Designing a nanobody against a molybdopterin synthase sulfur carrier subunit

The target is the molybdopterin synthase sulfur carrier subunit from Cellulomonas.

Target sequence: MTATMLLPAVLAGRAGGARTLHVTGATIAEVLEHVGAEHADLVEVIRGREGLSRYVNVYVNEVDVRGSGGLDTPVAAGDEIAVIPAVAGG

Starting nanobody, numbered sequentially rather than by an antibody scheme: DVQLVESGGGLVQPGGSLRLSCAASGFTESFSFDGWFRQAPGKEREFIGAILIENGKTYYAVSEKGRFTISRDNSKNTLYLQMNSLRPEDTAVYYCAAEAVKFRSPSDAEEEMYWGQGTLVTVSS

Here is the predicted structure of the unmutated complex.
Amino acid sequence: MTATMLLPAVLAGRAGGARTLHVTGATIAEVLEHVGAEHADLVEVIRGREGLSRYVNVYVNEVDVRGSGGLDTPVAAGDEIAVIPAVAGG
Amino acid sequence: DVQLVESGGGLVQPGGSLRLSCAASGFTESFSFDGWFRQAPGKEREFIGAILIENGKTYYAVSEKGRFTISRDNSKNTLYLQMNSLRPEDTAVYYCAAEAVKFRSPSDAEEEMYWGQGTLVTVSS
Repeated sequence: MTATMLLPAVLAGRAGGARTLHVTGATIAEVLEHVGAEHADLVEVIRGREGLSRYVNVYVNEVDVRGSGGLDTPVAAGDEIAVIPAVAGG
Repeated sequence: DVQLVESGGGLVQPGGSLRLSCAASGFTESFSFDGWFRQAPGKEREFIGAILIENGKTYYAVSEKGRFTISRDNSKNTLYLQMNSLRPEDTAVYYCAAEAVKFRSPSDAEEEMYWGQGTLVTVSS
């Protein structure tokens, strides 16, 4: 069983055009490591050197991870991870 | 071209309510999500929340305390922001944003983020 990562259209190009990825990992950090093995360019937009990027918000089952454990937020099979743009773009 | 037009802003007393609307016009193929942002004087534009079209679920900024509700009327292609218990610090220009897929041909799609001009909300006695 895997979790599902939902991507905004503006990031899909960094995931081979995929809007949905099936991912594994016990925490957001582990999920991002797994995703980064195949889609390093995508993870670079989601995670910066100092943690989660200010350009996106990451939700686990509609709960912003910054209001819980950040990168240490638990992820279980069947969870939905949504990546939502958080800063105005052009 | 897709255009977003916000409306419903204005002057309201503290404790009051307003409902903002964001009507999309022009030719569109589909939207990935619709969202609300605001910008207070001298501050950076701040994310309020979004609705994801694919699942109908709403996602709010961690700072949001449940006074604002996002909804969408798909038949009218209109996004709403219901604001309750307004405070002077809610004074800002409110913007809607939409992510849309645009097809140039049956096999060639383009994703774009669209912004409205903004609507001013002033909360003051």

All structures and effects on binding described here are computed predictions, not measurements.

What happens when the binder's CDR1 trades an aromatic ring for an aliphatic side chain, p.Phe33Leu? Result: the variant outperforms the starting design in silico. Phenylalanine rests on target Pro85, whereas leucine touches both Pro85 and Ile84, suggesting a better fit to this nonpolar patch. Binder Tyr59 does lose a hydrogen bond to target Glu80. This variant becomes the template, the best design so far and the basis for further mutations.

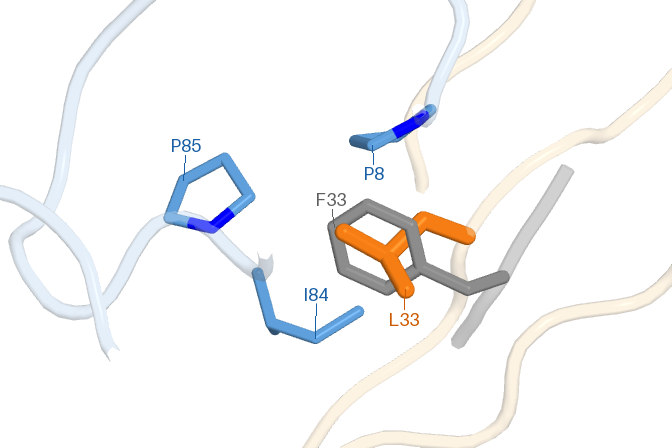
p.Phe33Leu, with the old side chain in gray, the new one in orange, and target Pro8, Ile84 and Pro85 in blue. In every panel, a dashed line is a polar contact in that particular model; a bond that most other predictions lack is treated as absent in the text.

How does CDR2 respond to p.Leu52Ile with p.Tyr59Trp? Result: the pair is predicted to weaken binding greatly, and the template stays. In the template, binder Leu52 lies against target Leu6 and Pro8, and binder Tyr59 against target Tyr59, Glu62, Ala82 and Ile84. The variant cannot be placed reliably, so its contacts are unknown. Tryptophan may be too bulky here, but this trial does not separate the mutations.

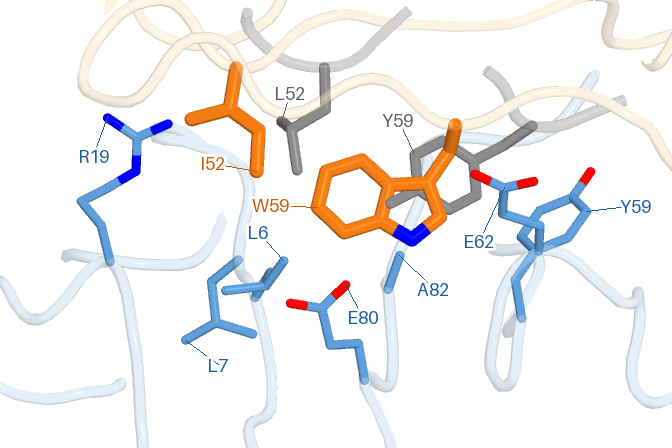
p.Tyr59Trp and p.Leu52Ile among target residues including Leu6, Tyr59, Glu62 and Ala82.

What about p.Phe103Ser with p.Glu111Trp in CDR3? Result: together they are predicted to strengthen binding, and both enter the template. Binder position 103 has no lasting contact before or after. At 111, a glutamate against target Val10 gives way to a tryptophan against target Ala9, while binder Glu99 gains contact with target Pro8. A ring plausibly suits this nonpolar surface better than a charge, though neither mutation is tested alone.

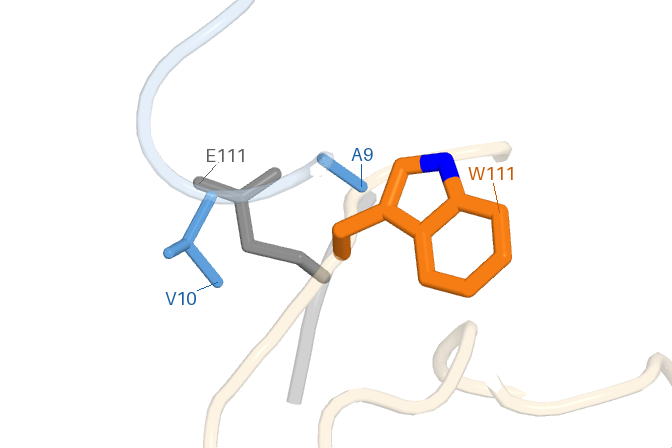
p.Glu111Trp beside target Ala9 and Val10.

What follows from p.Leu33Ile in CDR1 with p.Tyr59Phe in CDR2? Result: the variant underperforms in silico and is dropped. Binder Phe59 keeps the tyrosine's partners, but Ile33 loses target Pro85 while retaining Pro8 and Ile84. Binder Phe47 also leaves target Ile84, and binder Leu52 leaves target Leu6. Isoleucine branches nearer the backbone than leucine and may fit this patch less well.

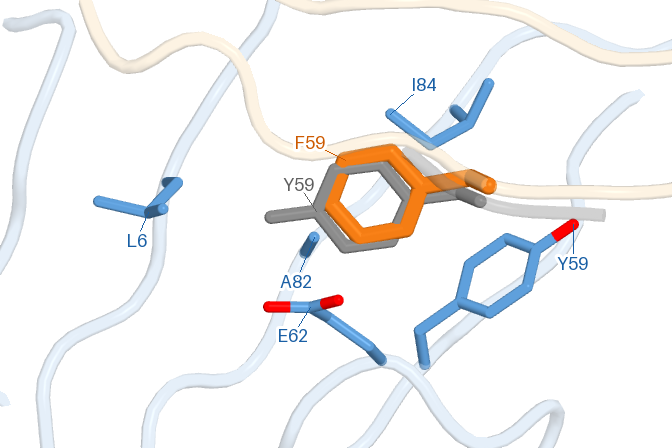
p.Tyr59Phe with target Leu6, Tyr59, Glu62, Ala82 and Ile84.

What do two smaller polar residues in CDR2 do, p.Lys57Thr and p.Tyr59Asn? Result: the variant underperforms by a wide margin in silico, and neither mutation is kept. Binder Lys57 has salt bridges to target Glu62 and Glu80, which an uncharged threonine cannot form. Asparagine offers much less surface than the binder's tyrosine ring to target Tyr59, Ala82 and Ile84. Either loss could matter, but no dependable pose emerges to show which.

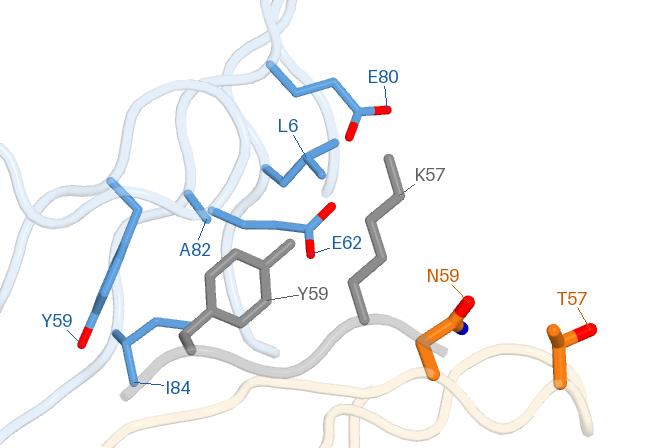
p.Tyr59Asn and p.Lys57Thr, laid onto the template's pose, with target Tyr59, Glu62, Glu80 and Ile84.

And if p.Tyr59Phe comes with p.Glu112Asp in CDR3? Result: predicted binding is about unchanged, and the template stands. Binder Phe59 again keeps its partners, while the shorter Asp112 gives up a faint contact with target Val10. The pose shifts, separating binder Phe47, Leu52 and Trp111 from target Ile84, Leu6 and Ala9, respectively. The tyrosine hydroxyl seems dispensable, which casts suspicion on binder Ile33 in its earlier pairing with Phe59.

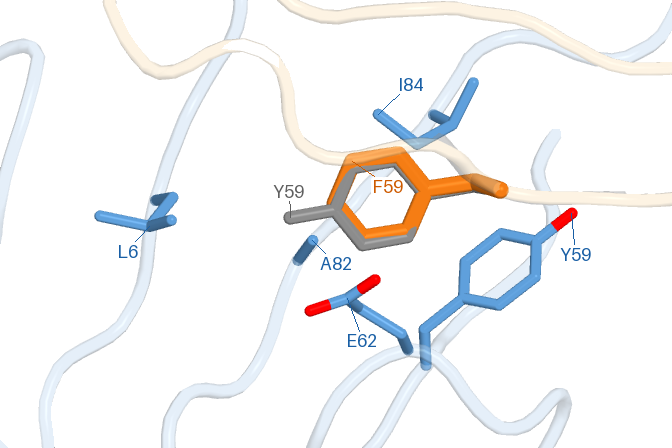
p.Tyr59Phe facing target Leu6, Tyr59, Glu62, Ala82 and Ile84.

What comes of replacing two CDR3 acids, p.Asp108Pro and p.Glu112Tyr? Result: the pair outperforms the template in silico, and both mutations are carried forward. Binder Asp108 has no regular partner, whereas proline rests on target Tyr55. Binder Glu112 only grazes target Val10, whereas tyrosine lies against target Pro85 and hydrogen bonds to its backbone. Elsewhere, binder Val101 meets target Ala9, and binder Pro106 meets target Val10 and forms a backbone hydrogen bond with Arg14. The contacts of binder Phe47, Leu52 and Trp111 that vanish in the previous trial vanish here too. A more fully engaged CDR3 seems to outweigh those losses, though the credit belongs to the pair.

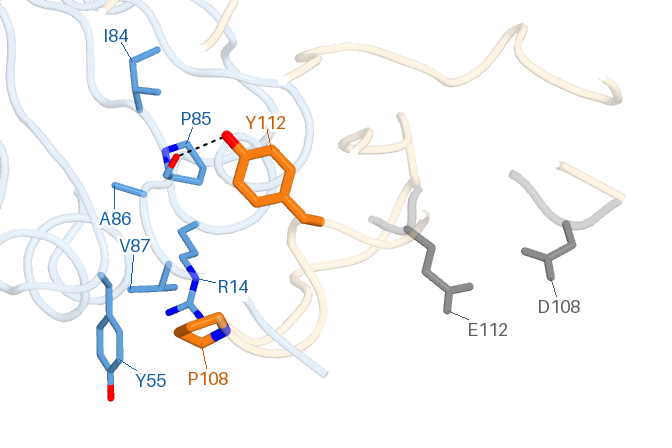
p.Glu112Tyr and p.Asp108Pro, with the old binder laid onto the new pose, near target Arg14, Tyr55 and Pro85.

How does the design fare with p.Lys57Tyr in CDR2 and p.Pro108Gln in CDR3? Result: these mutations are predicted to weaken binding sharply and are discarded. In the template, binder Lys57 leans on target Glu62 and pairs with Glu80, while binder Pro108 sits on target Tyr55. The variant's position on the target is too uncertain to read. Removing a positive charge beside two acids is a plausible cause, as is losing the proline's contact and stiffness.

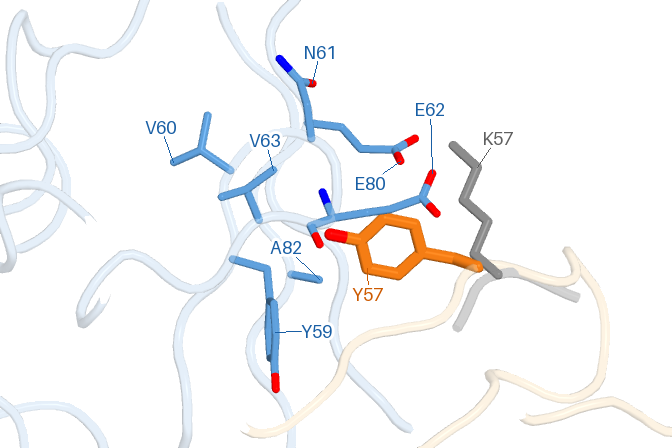
p.Lys57Tyr, laid onto the template's pose, among target residues including Tyr59, Glu62 and Glu80.

What does an acid do in CDR3, as p.Pro106Asp? Result: the variant is level with the template in silico and is not adopted. Aspartate loses the proline's contact with target Val10 but preserves the backbone hydrogen bond to target Arg14. No salt bridge to that arginine appears, so placing opposite charges near each other does not guarantee that they pair.

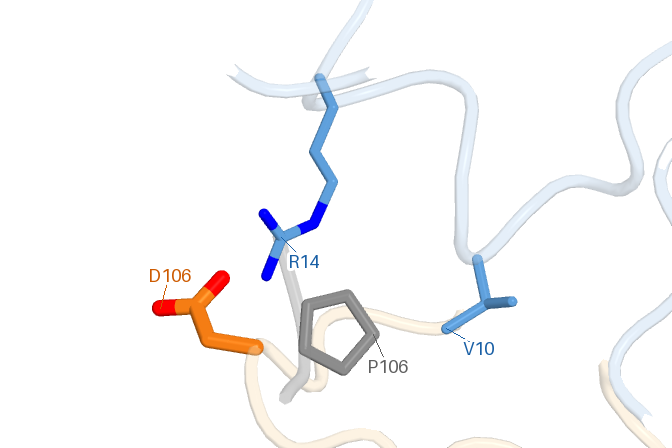
p.Pro106Asp beside target Val10 and Arg14.

What does p.Leu52Ile do in CDR2 on its own? Result: computed binding hardly moves, and leucine stays. The binder's leucine touches target Pro8, while isoleucine merely brushes target Ile84. Since this swap is tolerated, p.Tyr59Trp looks the likelier cause of the large decline in the second trial, although the template has changed since then.

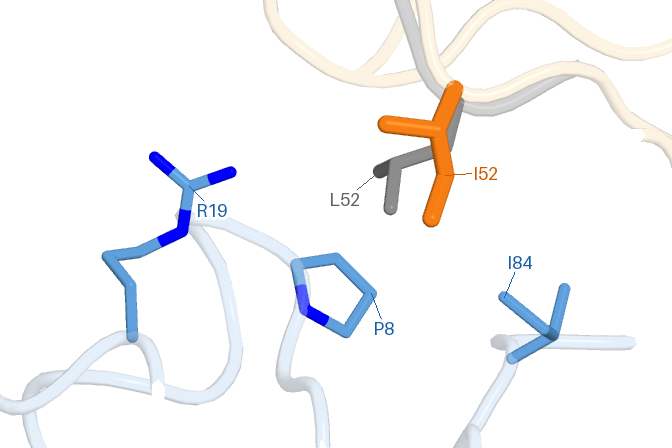
p.Leu52Ile with target Pro8, Arg19 and Ile84.

What about two serines in CDR3, p.Pro106Ser and p.Ala109Ser? Result: the pair is neutral in silico, leaving the template as it is. Like aspartate, binder Ser106 lets go of target Val10 and keeps the backbone hydrogen bond to Arg14. Binder position 109 skims target Gly89 and Gly90 with either residue. Neither side chain appears to carry much of the interface.

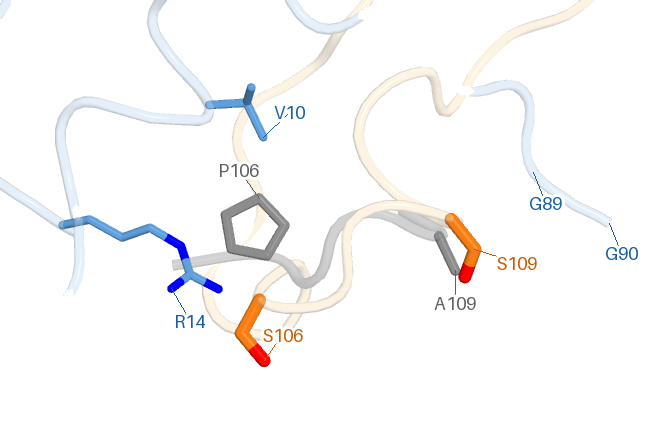
p.Pro106Ser and p.Ala109Ser with target Val10, Arg14, Gly89 and Gly90.

What happens with isoleucine in both CDR1 and CDR2, p.Leu33Ile and p.Tyr59Ile? Result: the variant badly underperforms in silico and is set aside. Binder Ile33 again misses target Pro85. Binder Ile59 still reaches target Tyr59, Glu62 and Ile84, but not Ala82, and binder Leu52 moves from target Pro8 to Ile84. The decline is larger than when Ile33 accompanies Phe59, hinting that a branched side chain cannot stand in for the flat ring.

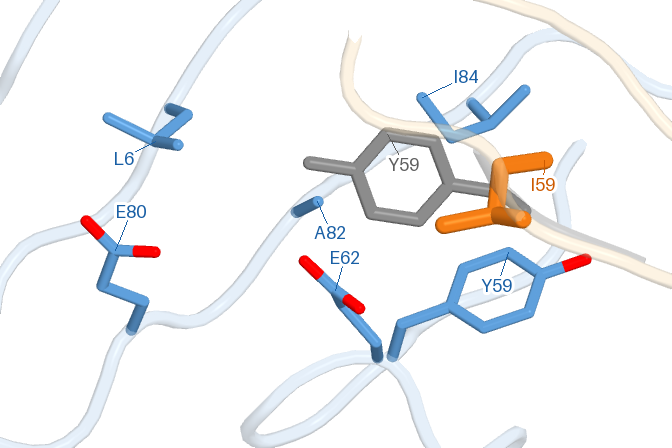
p.Tyr59Ile among target residues including Tyr59, Glu62, Ala82 and Ile84.

How does a larger CDR3 side chain, p.Ser105Tyr, affect things? Result: predicted binding stays much the same, and so does the template. The binder's serine lightly touches target Gly13 and Arg14. Tyrosine lies against both, reaches target Asp41 and hydrogen bonds to the Gly13 backbone. The contacts do not explain why these additions bring no gain.

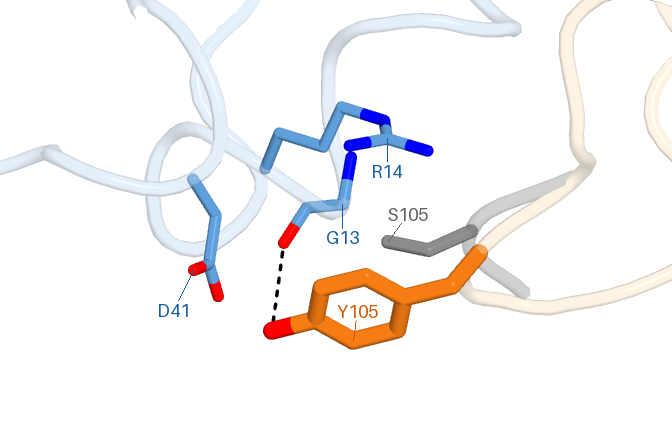
p.Ser105Tyr beside target Gly13, Arg14 and Asp41.

And p.Pro106Val with p.Tyr112Trp, both in CDR3? Result: the variant roughly matches the template in silico and does not replace it. Binder Val106 has only a glancing contact with target Arg14, lacking both the proline's backbone hydrogen bond and its contact with Val10. Binder Trp112 stays on target Pro85 without the tyrosine's hydrogen bond. Covering Pro85 with a ring may matter more than bonding to its backbone.

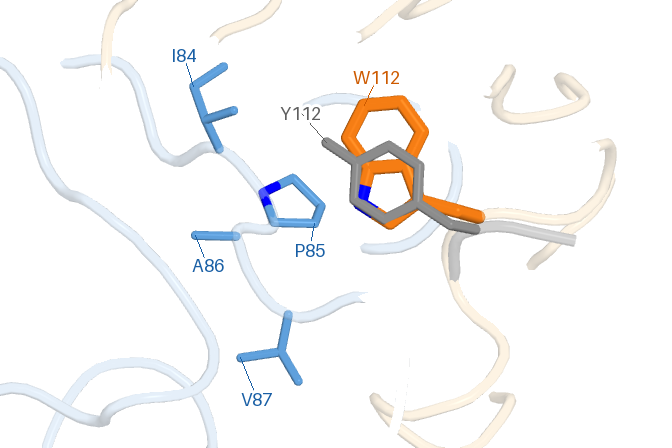
p.Tyr112Trp along target Ile84, Pro85, Ala86 and Val87.

What is the effect of p.Tyr59Val alone in CDR2? Result: it is predicted to weaken binding severely, and tyrosine is retained. The binder's valine keeps target Tyr59 and Ile84 but loses Glu62 and Ala82, while binder Leu52 again trades target Pro8 for Ile84. Here a single mutation accounts for the decline, probably because valine is too short to span the surface that the ring covers.

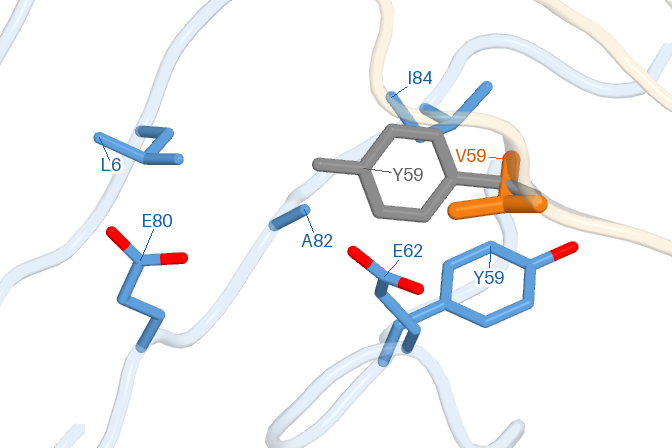
p.Tyr59Val with target residues including Tyr59, Glu62, Ala82 and Ile84.

What does CDR1 make of p.Ser32Phe? Result: there is no appreciable change in silico, and serine remains. The binder's serine touches target Ala9 and hydrogen bonds to its backbone. Phenylalanine keeps the contact, gives up the bond and reaches target Arg19, while binder Leu52 parts from target Pro8. The gains and losses may simply cancel.

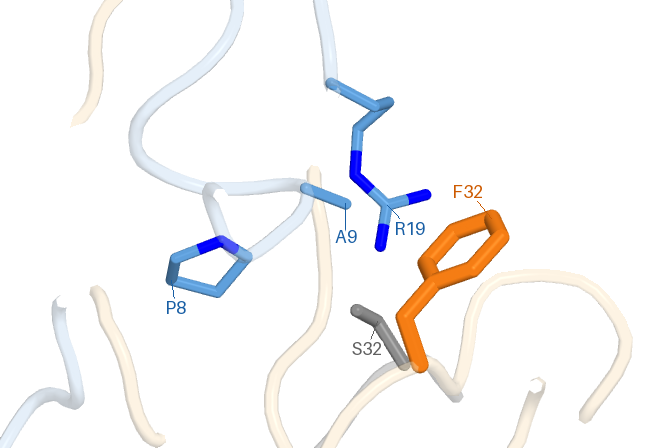
p.Ser32Phe near target Pro8, Ala9 and Arg19.

What follows from p.Tyr59Arg in CDR2 with p.Val101Gly in CDR3? Result: the pair is predicted to weaken binding and is not kept. Binder Arg59 retains target Tyr59, Glu62 and Ile84, and adds a salt bridge to Glu80 and a hydrogen bond to the Asn61 backbone, but loses Ala82. Binder Gly101 gives up the valine's hold on target Ala9 and just grazes Val10. Binder Phe47 and Leu52 gain contact with target Ile84, and binder Lys57 now leans on target Glu80 instead of Glu62. The new polar bonds may not repay the lost nonpolar contact, though either mutation could be responsible.

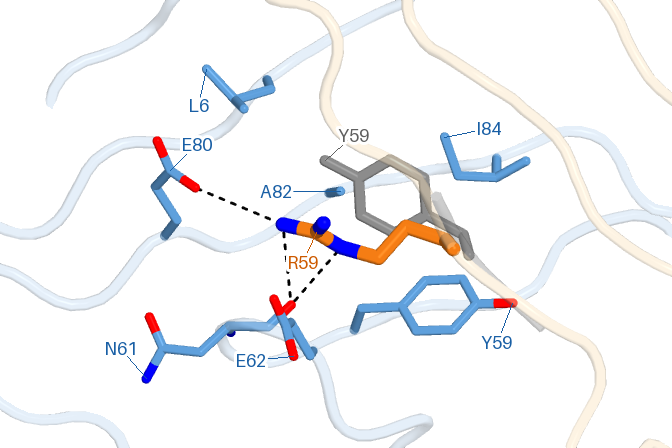
p.Tyr59Arg among target residues including Tyr59, Asn61, Glu62 and Glu80.

How about p.Lys57Arg in CDR2 together with p.Ser105Tyr in CDR3? Result: computed binding is comparable to that of the template, which stays in place. Binder Arg57 forms salt bridges with both target Glu62 and Glu80, where lysine pairs with Glu80. Binder Tyr105 again lies against target Gly13, Arg14 and Asp41, this time hydrogen bonding to Arg14 and Asp41, while binder Pro106 loses its backbone bond to Arg14. New polar bonds must displace water, which may leave little net benefit.

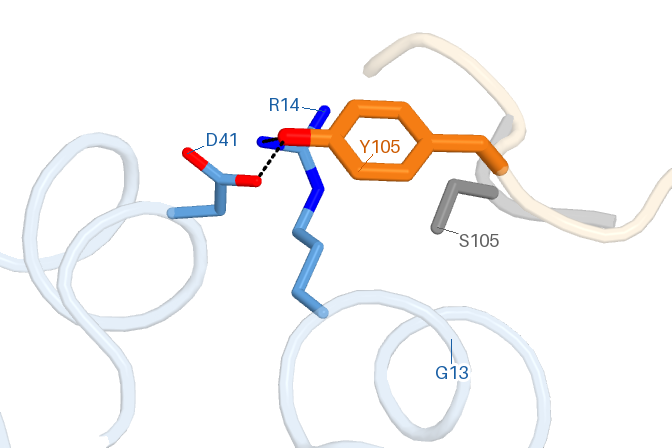
p.Ser105Tyr with target Gly13, Arg14 and Asp41.

What does p.Lys57Arg do by itself? Result: it is neutral in silico, and the template keeps lysine. The binder's arginine rests on target Glu62 and Glu80 and forms salt bridges with both, whereas lysine rests on Glu62 and bridges to Glu80. A positive charge seems to be what this site calls for, and either residue supplies it.

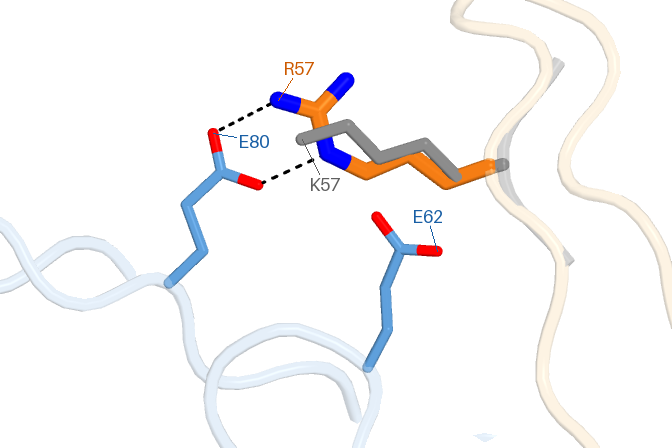
p.Lys57Arg beside target Glu62 and Glu80.

The best design overall is the template from the seventh trial, carrying p.Phe33Leu, p.Phe103Ser, p.Asp108Pro, p.Glu111Trp and p.Glu112Tyr. It far outperforms the starting nanobody in silico, and its interface is predicted with confidence.

Final sequence: DVQLVESGGGLVQPGGSLRLSCAASGFTESFSLDGWFRQAPGKEREFIGAILIENGKTYYAVSEKGRFTISRDNSKNTLYLQMNSLRPEDTAVYYCAAEAVKSRSPSPAEWYMYWGQGTLVTVSS

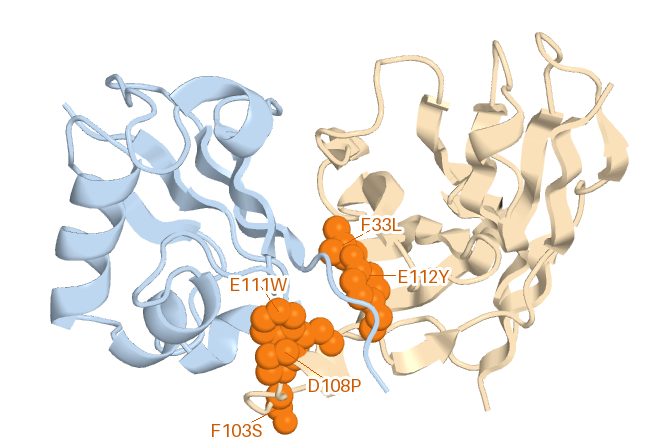
The whole final complex, with the target in pale blue, the binder in pale orange and the side chains that differ from the start as orange spheres.

So what does this target want from a binder? In CDR2, the predictions favor a single aromatic ring at binder position 59, tyrosine or apparently phenylalanine, spanning target Tyr59, Glu62, Ala82 and Ile84. Beside it they favor lysine or arginine at 57, facing target Glu62 and Glu80. In CDR1 they favor leucine at 33, against target Pro8, Ile84 and Pro85.

In CDR3, they favor uncharged rings over the original acids, although these mutations are supported only in pairs. In the final model, binder Trp111 lies among target Val10, Leu11, Val45, Tyr55, Val56 and Pro85, with binder Pro108 on target Tyr55 and binder Tyr112 on target Pro85. The binder's framework residues Phe37, Arg45, Phe47 and Trp115 line the target's tail from Ala86 to Ala88, but no trial tests them.

The predictions argue against short or branched side chains at binder position 59. Less certainly, because the evidence comes from paired mutations, they argue against tryptophan or arginine there, isoleucine at 33 and loss of the charge at 57. The mutations tried at 32, 52, 105, 106 and 109 appear to make little difference themselves, even when they add contacts. The favored binder keeps the ring and the positive charge in CDR2 and covers the nonpolar surface around target Pro85 with side chains that fit its shape.